The target is a DUF4157 domain-containing protein.

Target sequence: MILVCKFLLKNTKITAITLFPFILLRKKEFKRDVVLLNHEKIHLRQQLELLVVPFYILYLAEFGIRYLKLRNSHKAYRAISFEREAYAEEANFTYLKHRKFWSFIKYW

Starting minibinder sequence: SIIDALMKLANELGSSQFASFAILLMLLKKIKEKGKSVAEVFQEKITAIETAKSEEDEDDSFEKIFESL

The predicted pose of the binder on its target:
């Protein structure tokens, strides 16, 4: 479900978040950004298949591991398997129709 | 606080997932404090925003998300 939740995000540069079962947009105009929406829909699948809380545990653990290795927070963020899957496939609008469970593992 | 640290990190990185974790923790904290369900707190915030600004019919977006799973 795609919703606009300006108040939660208004003091940030974050354009959208995924919080099962919702995608929350900072502004109404981001509904037209199909790449942004597809990116967050991929995260929606990741959260669902990992039961949300375990997803965040793995996400943070991987961020920590990548940070220790790369010593750069932005590089570590981009190296997280969940983020690599989302960024790699965000422009592929049929990806979610064919996505198999646990596809983030391919980006490990 | 942990929530504040996560939001700062999310904003620095532009990470939607760090931000969503911070928001999840805020919701869980409010549930513990108020005895409300997660759905009730989340719906209250969404309804207030929709009433103040948007006249959108996005209920089918919710259905599409379930169908895509």
């Amino acid at each position: 479900m795609i919703l606009v939740c300006k108040f939660l995000l208004k003091n940030t540069k974050i354009t959208a978040i995924t919080l099962f079962p919702f995608i929350l947009l900072r502004k109404k105009e981001f509904k037209r950004d199909v790449v942004l929406l597809n990116h967050e829909k991929i995260h929606l699948r990741q959260q669902l298949e990992l039961l949300v809380v375990p997803f965040y545990i793995l996400y943070l653990a991987e961020f920590g591991i990548r940070y220790l290795k790369l010593r750069n927070s932005h590089k570590a963020y981009r190296a997280i398997s969940f983020e690599r899957e989302a960024y790699a496939e965000e422009a592929n609008f049929t990806y979610l129709k064919h996505r198999k469970f646990w596809s983030f593992i391919k980006y490990w | 606080s942990i929530i504040d640290a996560l939001m700062k990190l999310a904003n620095e990185l532009g990470s939607s997932q760090f931000a969503s974790f911070a928001i999840l923790l805020m919701l869980l904290k409010k549930i513990k404090e108020k005895g409300k369900s997660v759905a009730e707190v989340f719906q209250e915030k969404i309804t207030a925003i929709e009433t103040a600004k948007s006249e959108e019919d996005e209920d089918d977006s919710f259905e599409k998300i379930f169908e895509s799973l």

None of these binders was made or tested, so every structure and binding effect described here is a prediction.

What is the predicted effect of the binder mutation D59->E on binding? Neutral. D59, in helix 4, has no lasting contact with the target, while glutamate, one methylene longer, reaches the target's V4. That contact alone seems to add little. The template, meaning the best design so far and the one each step builds on, remains the starting sequence.

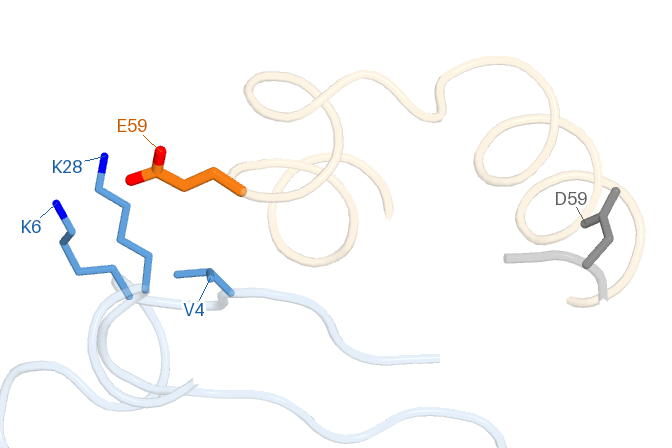
D59->E is shown with target V4, K6 and K28, with the old side chain gray, the new one orange and target residues blue. Dashes in these pictures mark polar contacts in a single prediction; the description keeps to bonds found in a majority of the models.

Would E58->I disrupt binding to the target? No, predicted binding looks undisturbed. This helix 4 glutamate has no regular partner, whereas isoleucine lies against the target's nonpolar M1 and L3. Elsewhere, binder D59 gains a salt bridge to target K31, but binder S16 and S20 lose touch with target I17. Gains and losses may cancel, and the template is unchanged.

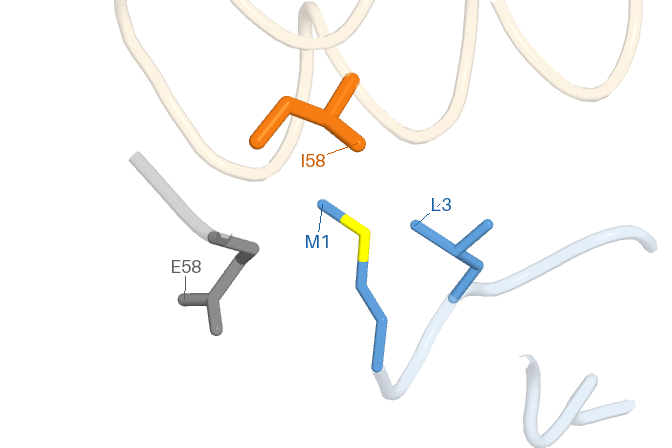
E58->I is shown beside target M1 and L3.

Suppose S15->F, A19->F, L24->I and E58->Q are introduced together. What happens to binding? It is predicted to weaken. In the template, loop residue S15 hydrogen-bonds to target Y59 and rests on Y77. In helix 2, A19 grazes target I14 and I17, and L24 meets target L19 and Y56. The variant cannot be placed reliably, so its contacts are unknown. Two phenylalanines may crowd sites suited to small residues, though no single mutation can be blamed. None is kept.

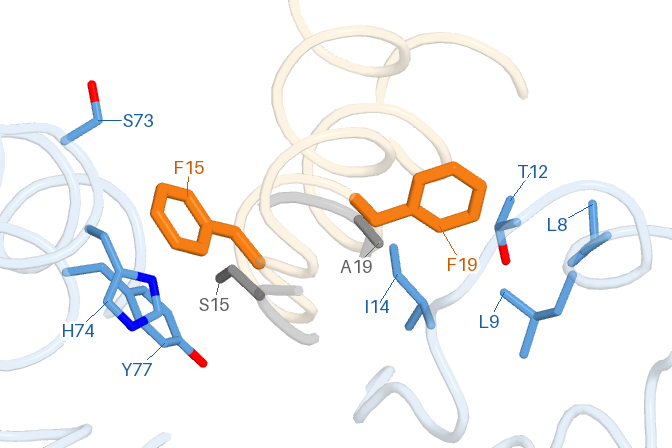
S15->F and A19->F appear among target residues including L8, I14 and Y77.

Do M7->L, D59->S, F62->Y and L69->Q make the binder–target association less stable? No, modelled stability is about the same. Binder M7 brushes target L8 and T12, and binder F62 sits against target F22, while none of the four new residues holds a contact. The binder shifts, bringing its A39 onto target F7 and its S20 onto target L19, which may compensate. The template stays.

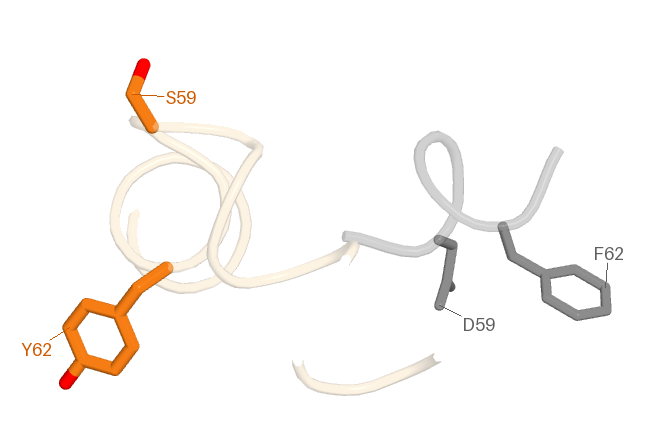
F62->Y and D59->S are shown, with no target residue near enough to draw.

How are A5->E, E33->N, F42->V and E55->P expected to affect binding? Negligibly. The original residues, one in each helix, make no sustained contact with the target. Afterwards, P55 just skims target K31, which also forms a salt bridge with binder D59. The mutations probably lie too far from the main interface to matter, and they are set aside.

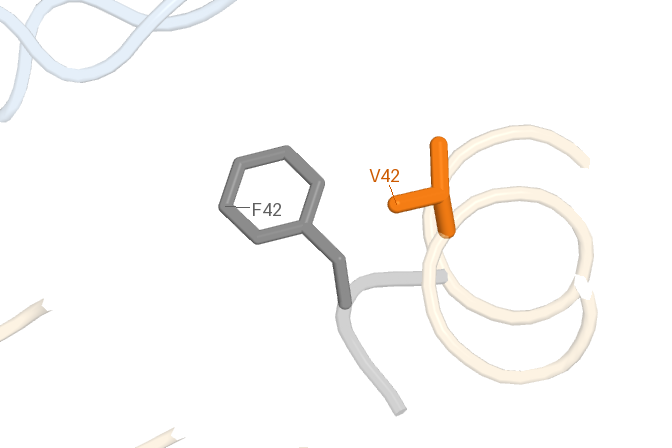
F42->V is shown, with no target residue in drawing range.

Would E58->I, D59->E, D60->E and E63->D disrupt binding? No, they are predicted to enhance it. None of these helix 4 positions has a steady partner beforehand. Now I58 lies against target M1 and L3, and E59 meets target L3 and V4, hydrogen-bonding to the V4 backbone. D63 nestles against target C5 and F7 and hydrogen-bonds to the backbone of K6 and F7, while binder E60 stays free.

Carboxylates are good acceptors for exposed backbone NH groups, and the shorter aspartate may have just the reach needed at 63. Since E58->I and D59->E are each neutral alone, E63->D is a tempting explanation, but no step isolates it and the mutations may cooperate. All four enter the template.

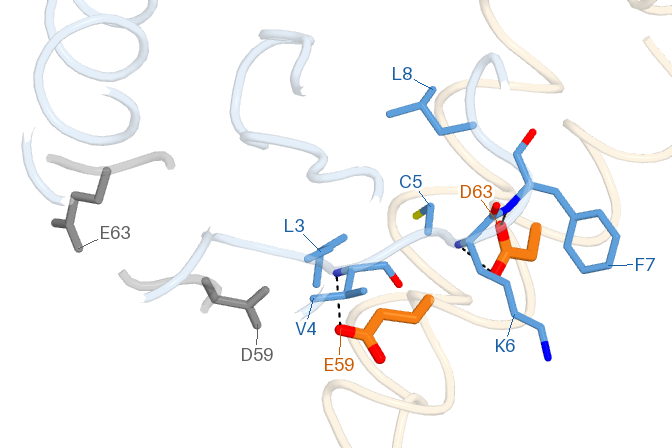
E63->D and D59->E are shown along the target stretch from L3 to L8.

Suppose the binder receives S15->D, A19->G, I23->L and E67->R. What becomes of its binding? It is expected to weaken. In the template, S15 bonds to target Y59, while A19, I23 and E67 touch target I14, L9 and F7, respectively. No dependable arrangement emerges for the variant. Aspartate may put charge in a partly buried spot, and glycine may loosen helix 2, but these effects cannot be separated. The set is dropped.

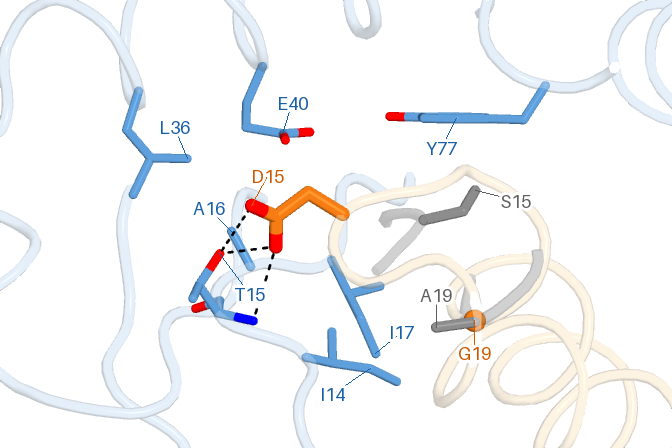
S15->D and A19->G appear with target residues including I14, I17, E40 and Y77.

Do G14->M, S15->F, F21->M and E59->W make the association less stable? Yes, it is predicted to be far less stable. The binder's small loop residues G14 and S15 lie by target Y77, its F21 covers target Y56 and L60, and its E59 bonds to the backbone of target V4. The variant's position is uncertain. Plausibly, the enlarged loop fits poorly, methionine misses the aromatic packing, and tryptophan cannot replace a hydrogen-bond acceptor. The template is retained.

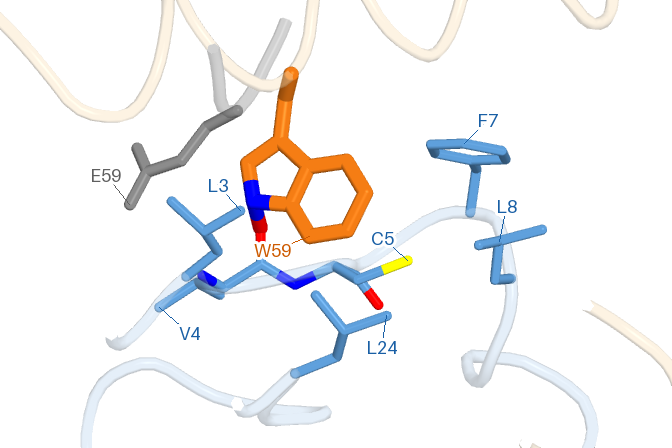
E59->W is shown with target residues including L3, V4, C5 and F7.

What is the computed effect of D57->E on binding? Neutral. Neither residue engages the target from this helix 4 position. The charge is preserved and the extra length finds no partner, so the template keeps D57.

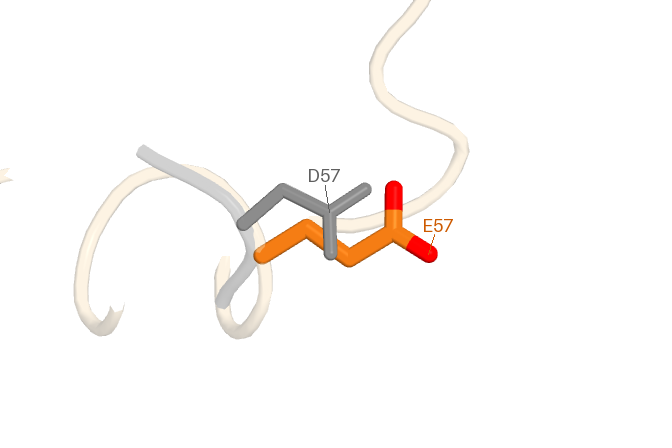
D57->E is shown, with no target residue close enough to include.

Would E12->R disrupt binding? No, it appears undisturbed in the prediction. In helix 1, E12 leans on target H74 and hydrogen-bonds to S73, while its backbone bonds to target K13 and H74. Arginine retains only a bond to S73. Tolerance of both the reversed charge and the lost contacts suggests that this position contributes little. E12 stays.

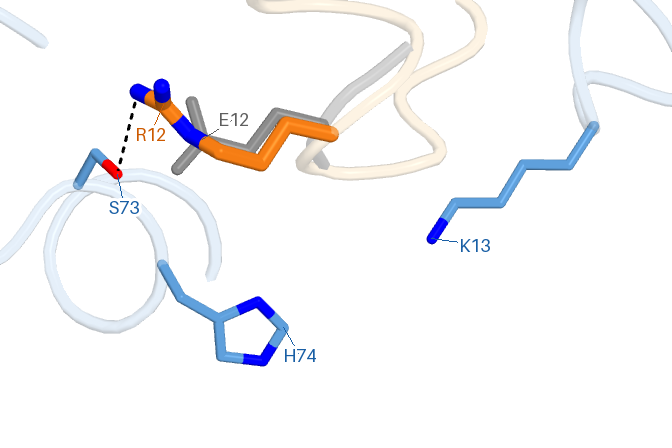
E12->R is shown near target K13, S73 and H74.

Suppose F66->K is introduced. What happens to binding? The prediction is that it weakens. From helix 4, F66 fits against a hydrophobic patch formed by the target's C5, F7, L8 and L24. The lysine variant has no trustworthy placement, but a flexible, charged side chain is probably a poor substitute for a broad ring here, since burying charge is costly. F66 is kept.

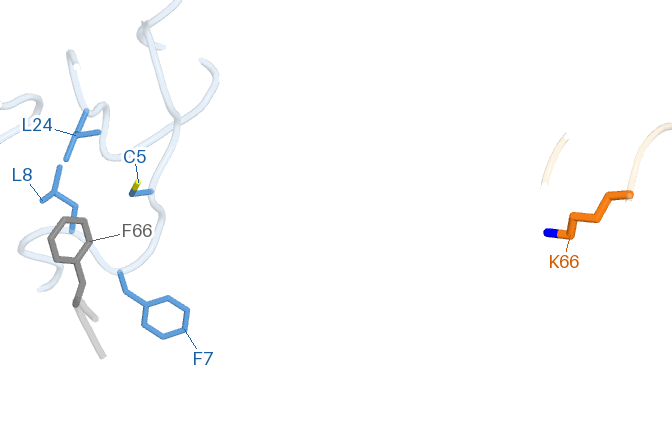
F66->K is overlaid on the template's pose beside target C5, F7, L8 and L24.

Does E67->Q make the association less stable? No, computed stability is much the same. Glutamate and glutamine both rest against target F7 from helix 4. Their shapes are similar, so this contact seems not to depend on charge. The template keeps E67.

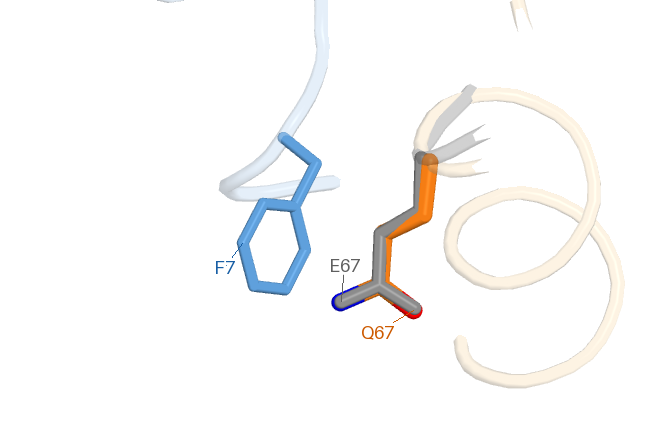
E67->Q is shown next to target F7.

What is the predicted effect of K45->L on binding, in brief? Strongly positive. Neither residue at this helix 3 position holds a target contact, so direct contacts do not explain the gain. Leucine may firm up the binder's own fold and help position its interface. Elsewhere, binder Q17 gains a hydrogen bond to target T18, binder I23 meets target L8, and binder M7 moves from target L9 to T12, while binder E12 loses its bond to target S73. L45 joins the template.

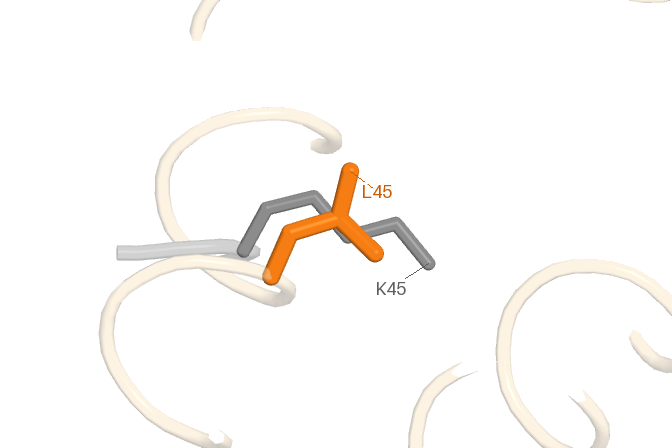
K45->L is shown, with no target residue near enough to draw.

Would L6->P disrupt binding? Yes, modelled binding is impaired. L6 only brushes target L60, and proline makes no lasting contact. So small a loss seems insufficient as an explanation. More likely, proline, which lacks a backbone NH, disturbs helix 1 and the interface residues it carries. The mutation is discarded.

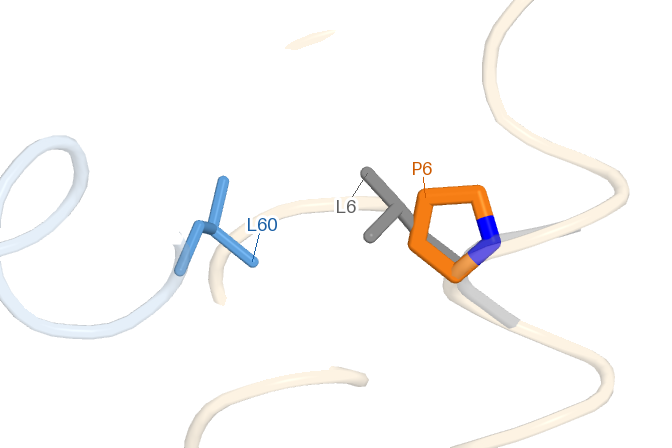
L6->P is shown with target L60.

Suppose M7->Y, S20->Y, E59->F and F62->T are made together. How does binding respond? It is predicted to weaken greatly. In the template, M7 touches target T12, and S20 bonds to the backbone of target T18 beside Y56. Binder E59 bonds to target V4 and pairs with K31, while binder F62 covers target L3 and F22. The variant's contacts cannot be assigned with confidence. Tyrosine may overfill position 20, phenylalanine cannot make glutamate's polar bonds, and threonine offers less nonpolar surface, but their shares are unknown. None is carried forward.

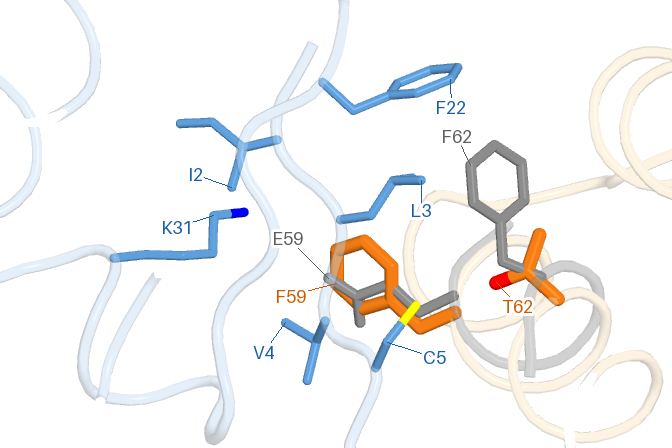
E59->F and F62->T appear with target residues including L3, V4, F22 and K31.

Does N11->E make the association less stable? No, predicted stability hardly changes. Both residues hydrogen-bond from helix 1 to the backbone of target K13, and glutamate also lies along target T12, K13 and I14. The added contact brings no clear benefit, so the binder keeps N11.

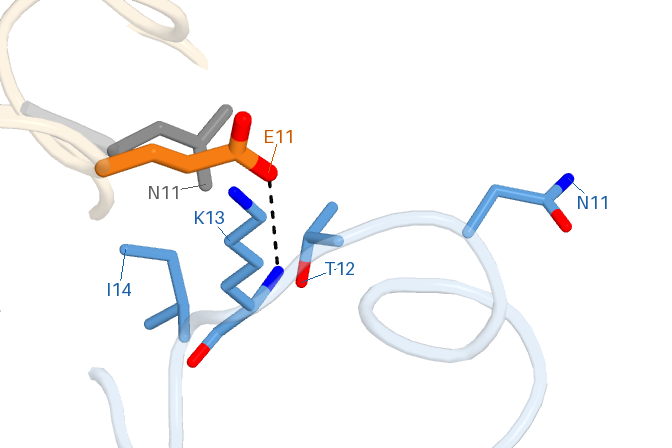
Binder N11->E is shown with the target's own N11, T12, K13 and I14.

What effect on binding is expected from N11->Q, I31->M, D57->E and E59->D? Neutral. Q11 preserves the bond to target K13 and adds contact with T12 and I14, while binder positions 31 and 57 stay off the interface. D59 still bonds to the backbone of target V4 but loses target L3 and the K31 salt bridge. The preserved backbone bonds may explain the tolerance. The template stands.

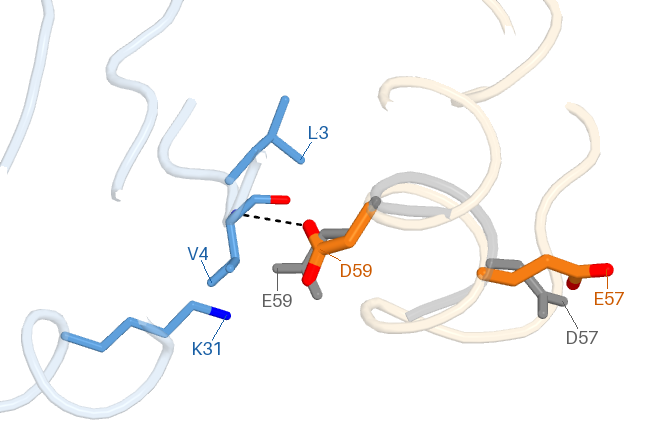
E59->D and D57->E are shown with target L3, V4 and K31.

The best design overall carries K45->L, E58->I, D59->E, D60->E and E63->D. It is predicted to bind far better than the starting design, with a confidently modelled interface.

Final sequence: SIIDALMKLANELGSSQFASFAILLMLLKKIKEKGKSVAEVFQELITAIETAKSEEDIEESFDKIFESL

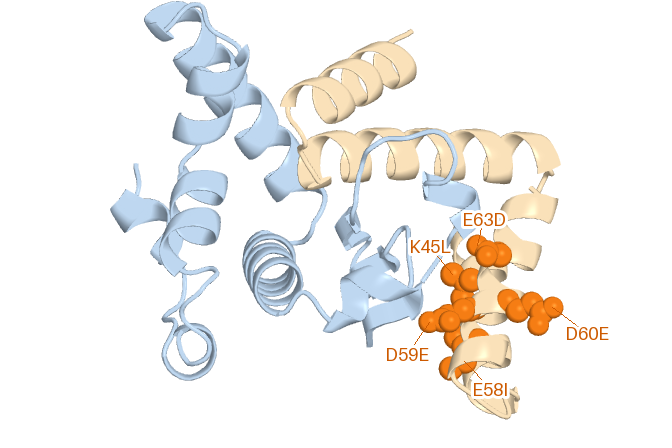
The final complex shows the target in pale blue, the binder in pale orange and the mutated side chains as orange spheres.

Against this target, the predictions favor hydrophobic binder residues at L13, F18 and F21, covering a largely aromatic target surface of Y56, Y59, L60, F63 and Y77. Among them sit polar binder residues: S15 bonds to target Y59, S16 to target E40, Q17 to target T18, E40 and Q47, and S20 to the backbone of target T18. Small side chains appear preferable at 15, 19 and 20, although that evidence comes from combined mutations.

In helix 4, the predictions favor nonpolar I58 and F62 against target L3, a large hydrophobic residue at 66 against target C5, F7 and L8, and carboxylates at 59 and 63 that reach the target backbone. Away from the interface, they strongly favor leucine over lysine at 45. Binder positions 11, 12, 57 and 67 tolerate some variation. The things to avoid are lysine at 66, proline at 6 and, less certainly, bulky aromatics at 15, 19, 20 or 59.